Interviewer: What is the starting design, and how does it sit on its target?

The target, from glutaminyl-tRNA synthetase: MIQTQYTSFEEIDRDLKILKLQRQIEEEKVKLAVQNTKEELYPTNILGGLAPLLQKVAISLIAKKLLKKLG

The starting binder: SNKHKYSPKEIEEIVKKMRKIKEEVTRDVVKDVVSMVEDFFKKNGIKISKKALNSVANFVAAIAIYILTTIFTPLLEKLL

Modelled complex:
Amino acid sequence: MIQTQYTSFEEIDRDLKILKLQRQIEEEKVKLAVQNTKEELYPTNILGGLAPLLQKVAISLIAKKLLKKLG
Amino acid sequence: SNKHKYSPKEIEEIVKKMRKIKEEVTRDVVKDVVSMVEDFFKKNGIKISKKALNSVANFVAAIAIYILTTIFTPLLEKLL
């Protein structure tokens, strides 16, 4: 859990360690979500390509919306 | 060298902005992709279950959170 207030660099270092662990957890969540999506879309997954297409579209939209927020 | 460019308060504001961006981008991307999937299945006359739509939403959210966390973590590390 990331704090909303920082009074010392020790608190920030602790939250940075938490973020690094969270990234590892999110990677495993992506792997699980891929399997769950394949199973739920199986009867309608034409050519086995819908999940990769969704991934490509999601990455493109993430990049676009992120650039809007930074720019 | 343990020289800090930013105070803890300044880093707090950057972290708040990063968290807000992560939440907003994730929400917006999930909304757009789910709508695209719904429209695709509707145009092709194929019913898609609520459970399948939730799986798509979770998949897209997981991708967004993973990518944004992967980008933001080293940026925060460099602020220290």

Designer: It is an 80-residue minibinder with two helices. The first meets the target's N-terminal stretch around Y6 and F9, and its later segment from L50 to K69. The second lies along target L16 to E40 and also reaches target L54 to L66. All structures and outcomes here are computed, and no experiment backs them.

Interviewer: What does K16L do to the binder?

Designer: Predicted binding is essentially unchanged. The lysine in the first helix only grazes target T4, and leucine only grazes target Q3. Neither offers much contact, and the starting design remains the current lead.

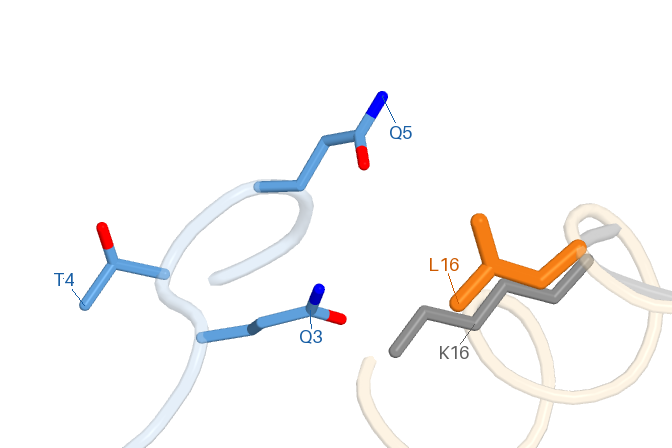
K16L near target Q3, T4 and Q5, with the old side chain gray, the new one orange and target residues blue. Each close-up shows one of several predicted models, with close polar atoms joined by dashes; some don't hold up in repeat predictions, and the text doesn't count them.

Interviewer: And V56L?

Designer: That variant comes out behind in the prediction. Valine in the second helix rests against target L54, whereas leucine hardly reaches it. Leucine is larger but branches farther from the backbone, so its shape probably fits less well. Valine stays.

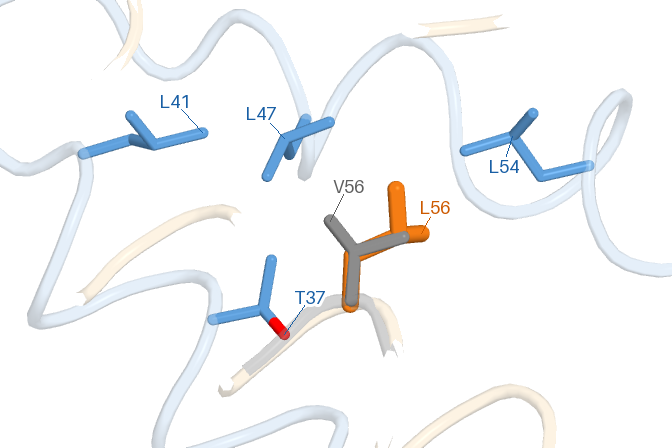
V56L with target T37, L41, L47 and L54.

Interviewer: How does F41Y fare?

Designer: Predicted binding is improved. Phenylalanine in the first helix lies against target L50. Tyrosine keeps that contact, adds target L41 and hydrogen-bonds to target T44, while binder V56 also gains contact with target L41. A ring with a polar tip seems to suit this mix of leucines and threonine. This becomes the current lead.

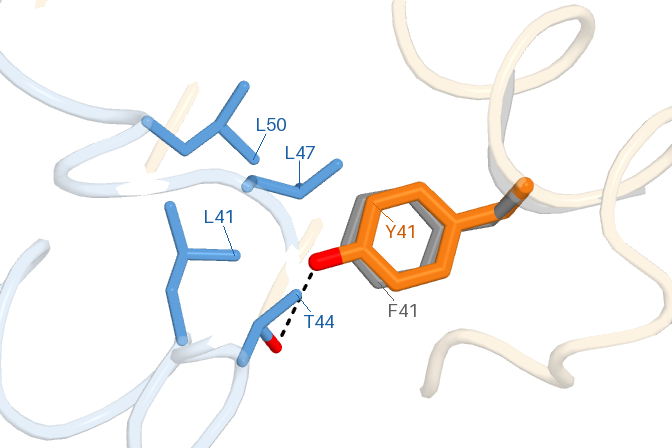
F41Y with target L41, T44, L47 and L50.

Interviewer: What about F59M?

Designer: The predicted effect is positive. Both side chains reach from the second helix to target A33, V34 and T37, but methionine trades target A51 for Q55. New hydrogen bonds also link binder S55 to target T37 and binder T69 to target E26. A flexible chain may settle between the target's helices more easily than a rigid ring. The edit joins the current lead.

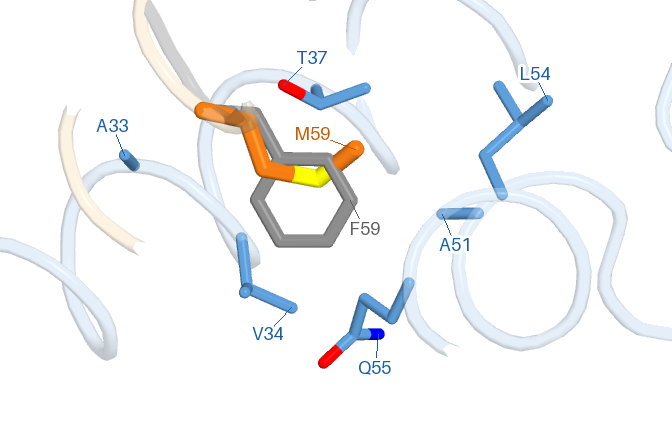
F59M with target A33, V34, T37, A51, L54 and Q55.

Interviewer: What happens with D28E/T73L?

Designer: This variant is expected to be a stronger binder. In the first helix, glutamate keeps aspartate's contact with target K65 and adds a salt bridge to target K69. In the second, threonine only skims target L16, L19, K20 and R23, while leucine sits firmly against them. Longer reach and better hydrophobic burial are both plausible reasons, but neither edit appears alone, so the credit cannot be divided. The current lead takes both.

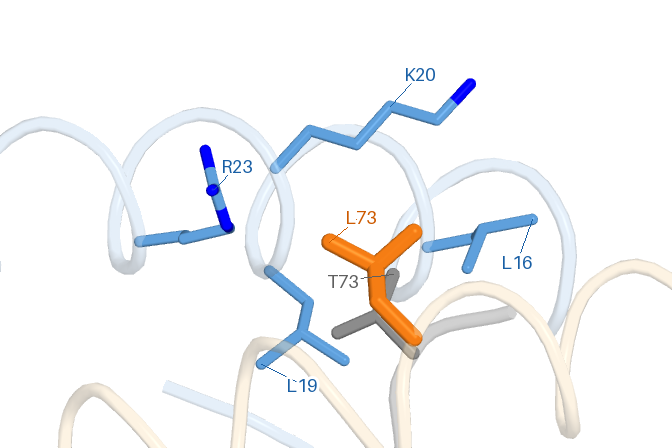
The T73L edit with target L16, L19, K20 and R23.

Interviewer: How about K22Y?

Designer: Predicted binding is reduced, so lysine stays. It brushes target E26 from the first helix, while tyrosine finds no lasting partner. The hydrogen bond from binder Y41 to target T44 also disappears. Losing a positive charge near a glutamate may matter, though so faint a contact explains little.

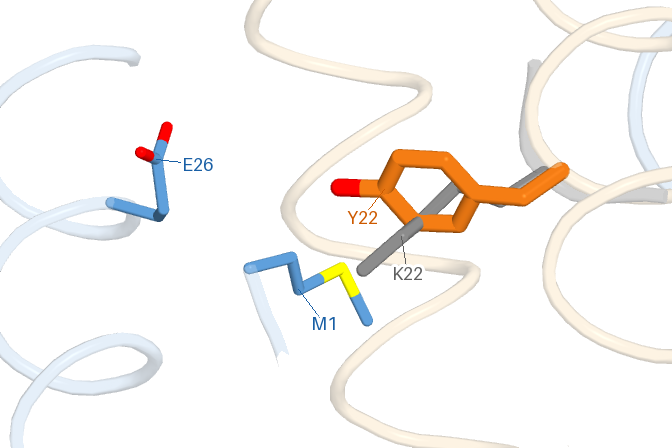
K22Y with target M1 and E26.

Interviewer: Where does E24K land?

Designer: It falls behind the current lead in the prediction. Glutamate in the first helix forms a salt bridge with target K69. Lysine still touches that residue but puts like charges together, and binder V25 loses its own contact with it. Attraction probably turns into repulsion, and the edit is dropped.

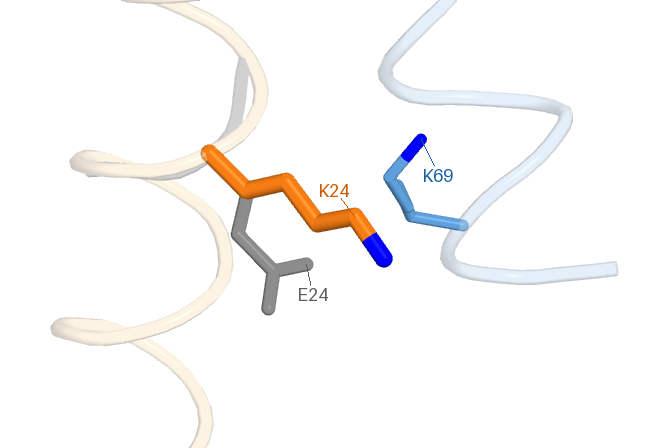
E24K with target K69.

Interviewer: What follows from P8K?

Designer: The prediction is for a weaker binder. Proline, early in the first helix, nestles against target Y6, T7, S8 and F9, whereas lysine only grazes target S8 and I12. Binder E12 also loses target T4 and Q5, along with its hydrogen bond to the backbone of target Y6. The compact ring seems to help seat this whole stretch, and it stays.

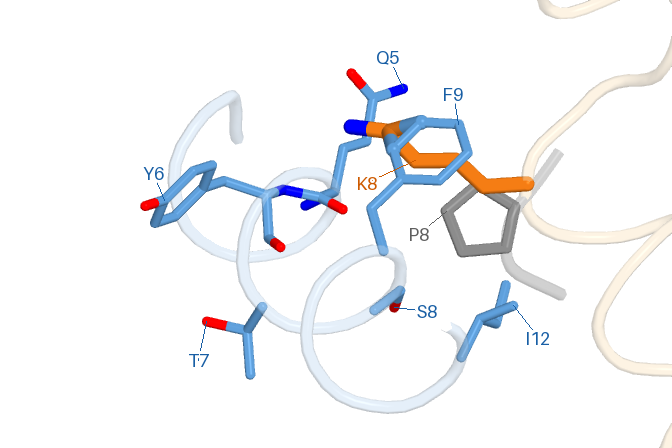
P8K with target Q5, Y6, T7, S8, F9 and I12.

Interviewer: And I63V?

Designer: The predicted effect is negative. Valine keeps isoleucine's contacts from the second helix to target V30 and Q55, so the position's own partners do not explain it. Binder I67 does lose target I59, which suggests that removing a methyl group loosens nearby packing. Isoleucine is retained.

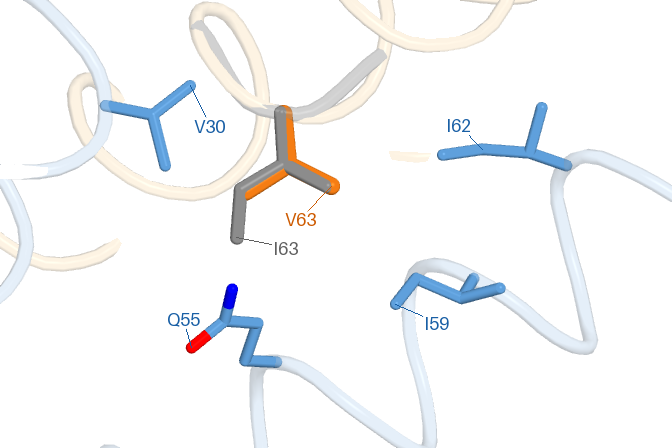
I63V with target V30, Q55, I59 and I62.

Interviewer: What does K51L bring?

Designer: Predicted binding stays about level. Leucine, early in the second helix, still rests on target E40 but cannot form lysine's salt bridge. Binder S55 also swaps hydrogen bonds with target T37 for simple packing. The bridge appears dispensable, perhaps because water competes for these charges. The current lead keeps lysine.

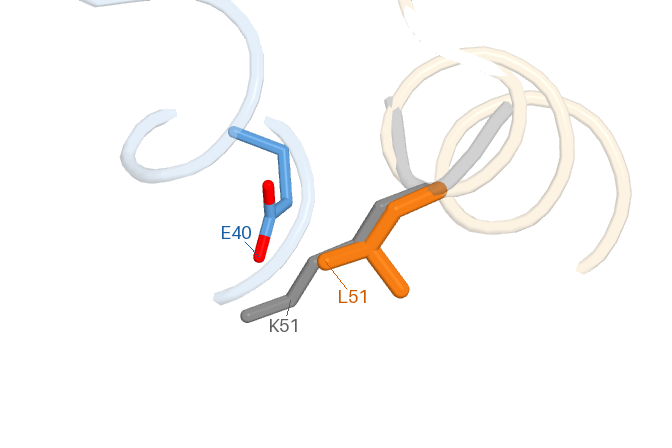
K51L with target E40.

Interviewer: What is the outcome for V25P?

Designer: It is expected to be a far weaker binder. Valine lies against target I62, K65 and K69, while proline only skims the lysines. Binder E28 shifts its salt bridge from target K69 to K65, and binder Y66 and T70 lose hydrogen bonds to target R23. Proline lacks the backbone NH that a helix needs, so it probably distorts the middle of the first helix. Valine remains.

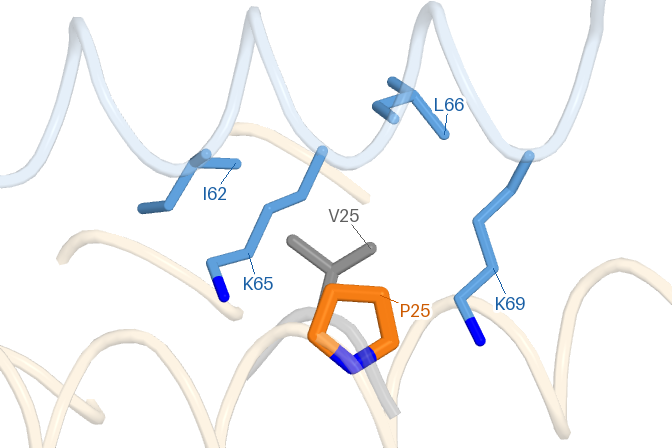
V25P with target I62, K65, L66 and K69.

Interviewer: How does I71V compare?

Designer: The prediction shows no real difference. Isoleucine in the second helix contacts target L66, which valine scarcely reaches. Binder Y66 and T70 lose their hydrogen bonds to target R23, while binder L76 and L80 gain contact with target L16. These shifts may offset each other, and the current lead stands.

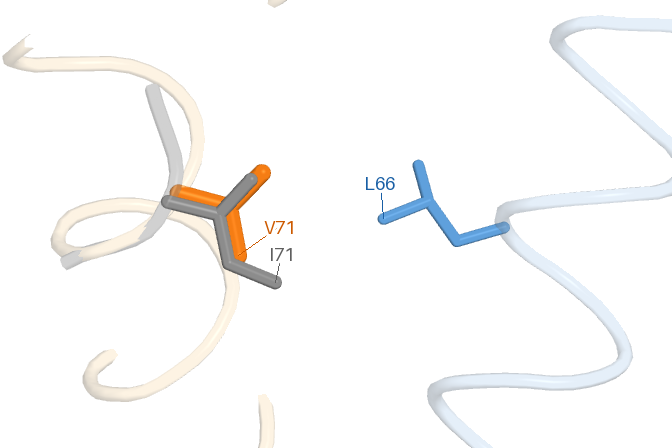
I71V with target L66.

Interviewer: What about M59A?

Designer: Predicted binding drops. Methionine spans target A33, V34, T37, L54 and Q55 in the current lead, and alanine reaches only target A33. Binder V56 also loses target L54, and binder I63 loses target Q55. A methyl group likely leaves a gap between the target's helices, so the edit is set aside.

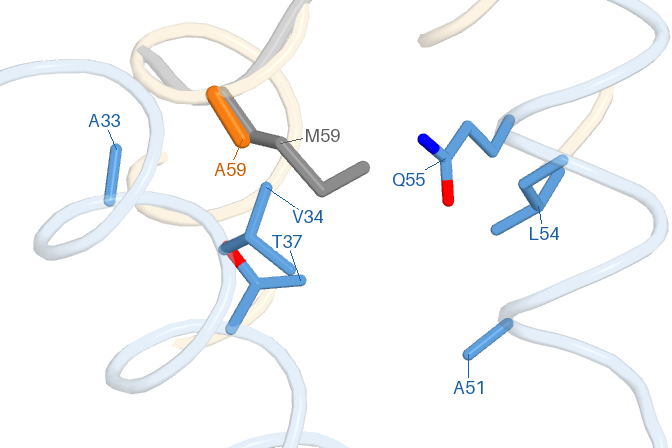
M59A with target A33, V34, T37, A51, L54 and Q55.

Interviewer: And K16L, this time on the current lead?

Designer: Predicted binding is again about the same. Lysine and leucine each just brush target T4. This peripheral position seems indifferent to the choice between them, and lysine is kept.

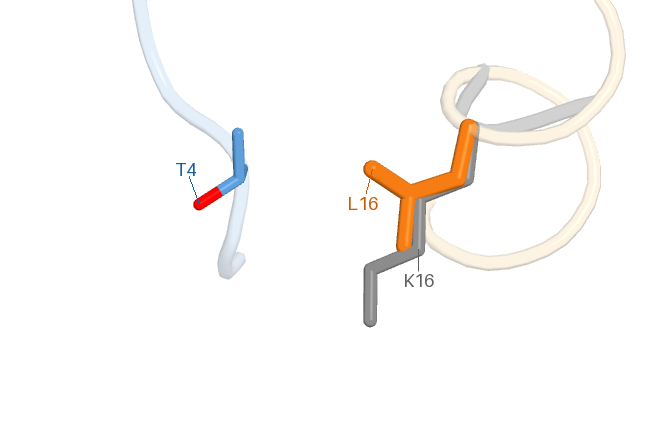
K16L with target T4.

Interviewer: How does M59L turn out?

Designer: It comes out behind in the prediction. Leucine holds target A33, V34 and T37 but misses target L54 and Q55, and binder S55 loses hydrogen bonds to target T37. Taken with phenylalanine and alanine, this suggests that hydrophobicity alone is not enough. The site seems to prefer the long, unbranched methionine, which stays.

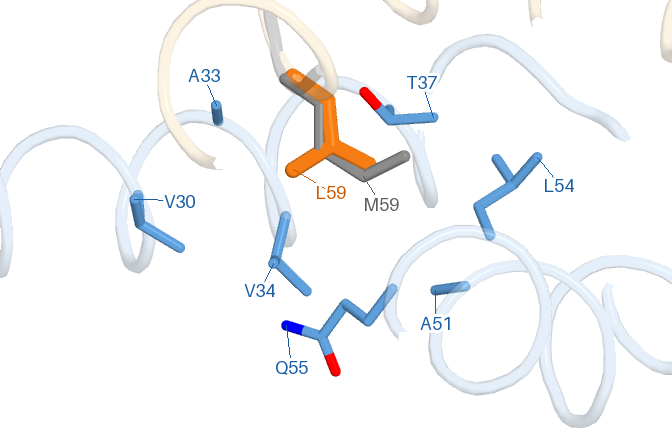
M59L with target V30, A33, V34, T37, A51, L54 and Q55.

Interviewer: What comes of Y41M/V60L?

Designer: Together they reduce predicted binding. Methionine gives up tyrosine's hydrogen bond to target T44 and only grazes target L50. In the second helix, valine sits against target A58, whereas leucine merely skims target L54 and A58. Binder V33 and M36 also lose target A58 and V57, respectively. Either edit or both could be responsible, and neither is kept.

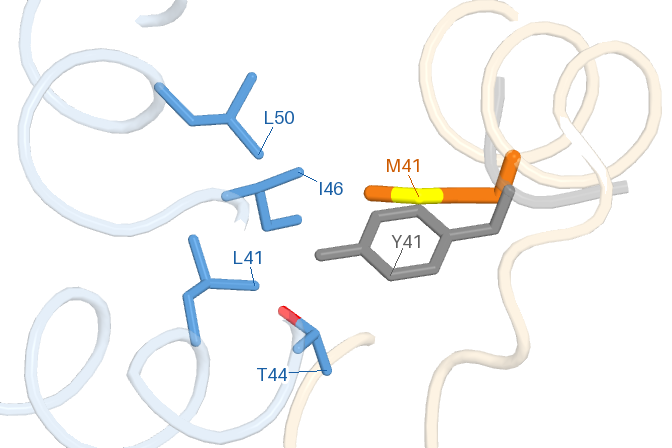
The Y41M edit with target L41, T44, I46 and L50.

Interviewer: And V60A by itself?

Designer: A weaker binder is expected. Valine's contact with target A58 disappears, and alanine finds no stable replacement. Facing such a small target residue, the binder probably has to supply enough bulk to close the gap. The current lead keeps valine.

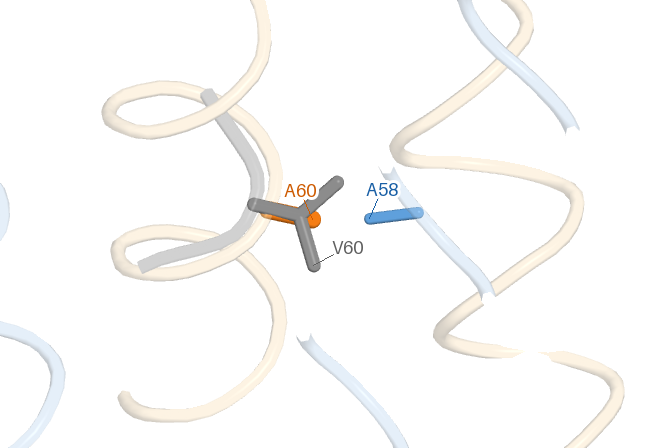
V60A with target A58.

Interviewer: What does A62R do?

Designer: The predicted effect is neutral. Alanine in the second helix touches target V30. Arginine keeps that contact and forms a salt bridge with target E26, but it also presses against the positive target K29, and binder T69 loses its hydrogen bond to target E26. Gains and costs plausibly cancel, so alanine stays.

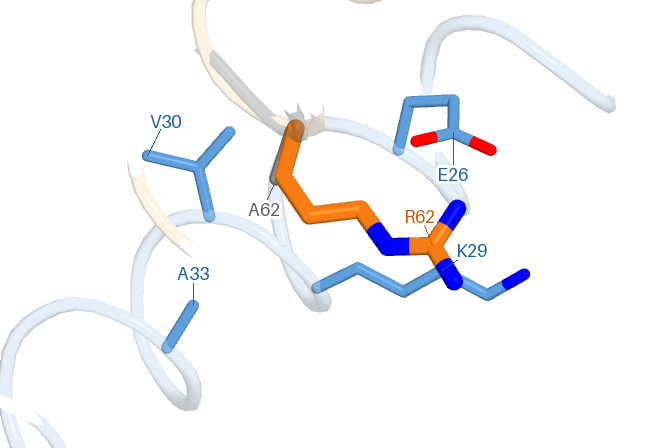
A62R with target E26, K29, V30 and A33.

Interviewer: Which design is best overall?

Designer: The one carrying D28E/F41Y/F59M/T73L. It comes out far ahead of the start in the prediction, and its interface is modelled with confidence.

Its sequence: SNKHKYSPKEIEEIVKKMRKIKEEVTREVVKDVVSMVEDFYKKNGIKISKKALNSVANMVAAIAIYILTTIFLPLLEKLL

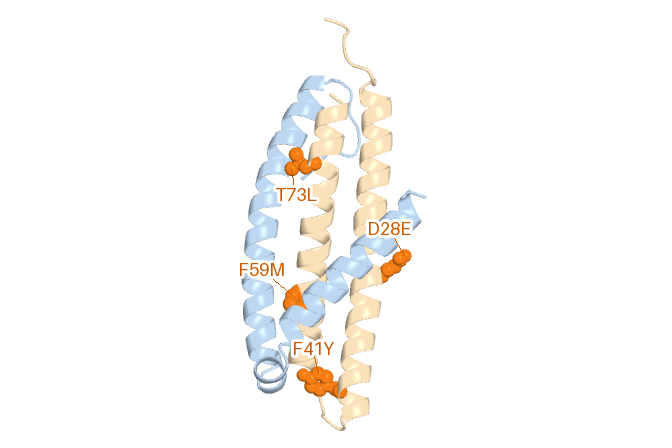
The final complex, with the target pale blue, the binder pale orange and side chains that differ from the start as orange spheres.

Interviewer: So what does this target want from a binder?

Designer: The predictions favor closely fitted hydrophobic side chains along its helices. That means methionine at binder position 59, reaching from target A33 across to Q55, with binder V56 on target L54, V60 on target A58 and I63 on target V30 and Q55. Binder V25 covers target I62, and binder P8 fits against target Y6 to F9.

They also favor matched polar groups: binder Y41 for target T44, and acidic binder E24 for target K69. Binder E28, facing the same lysine, and binder L73, against target L16 to R23, are supported as a pair. Binder positions 16, 51, 62 and 71 tolerate the edits tried.

The predictions argue against proline in the middle of the first helix, positive charge beside target K69, replacing binder P8 with lysine or K22 with tyrosine, and shrinking binder residues 59, 60 or 63. They also disfavor leucine at binder 56 or 59, where shape appears to count for more than hydrophobicity alone.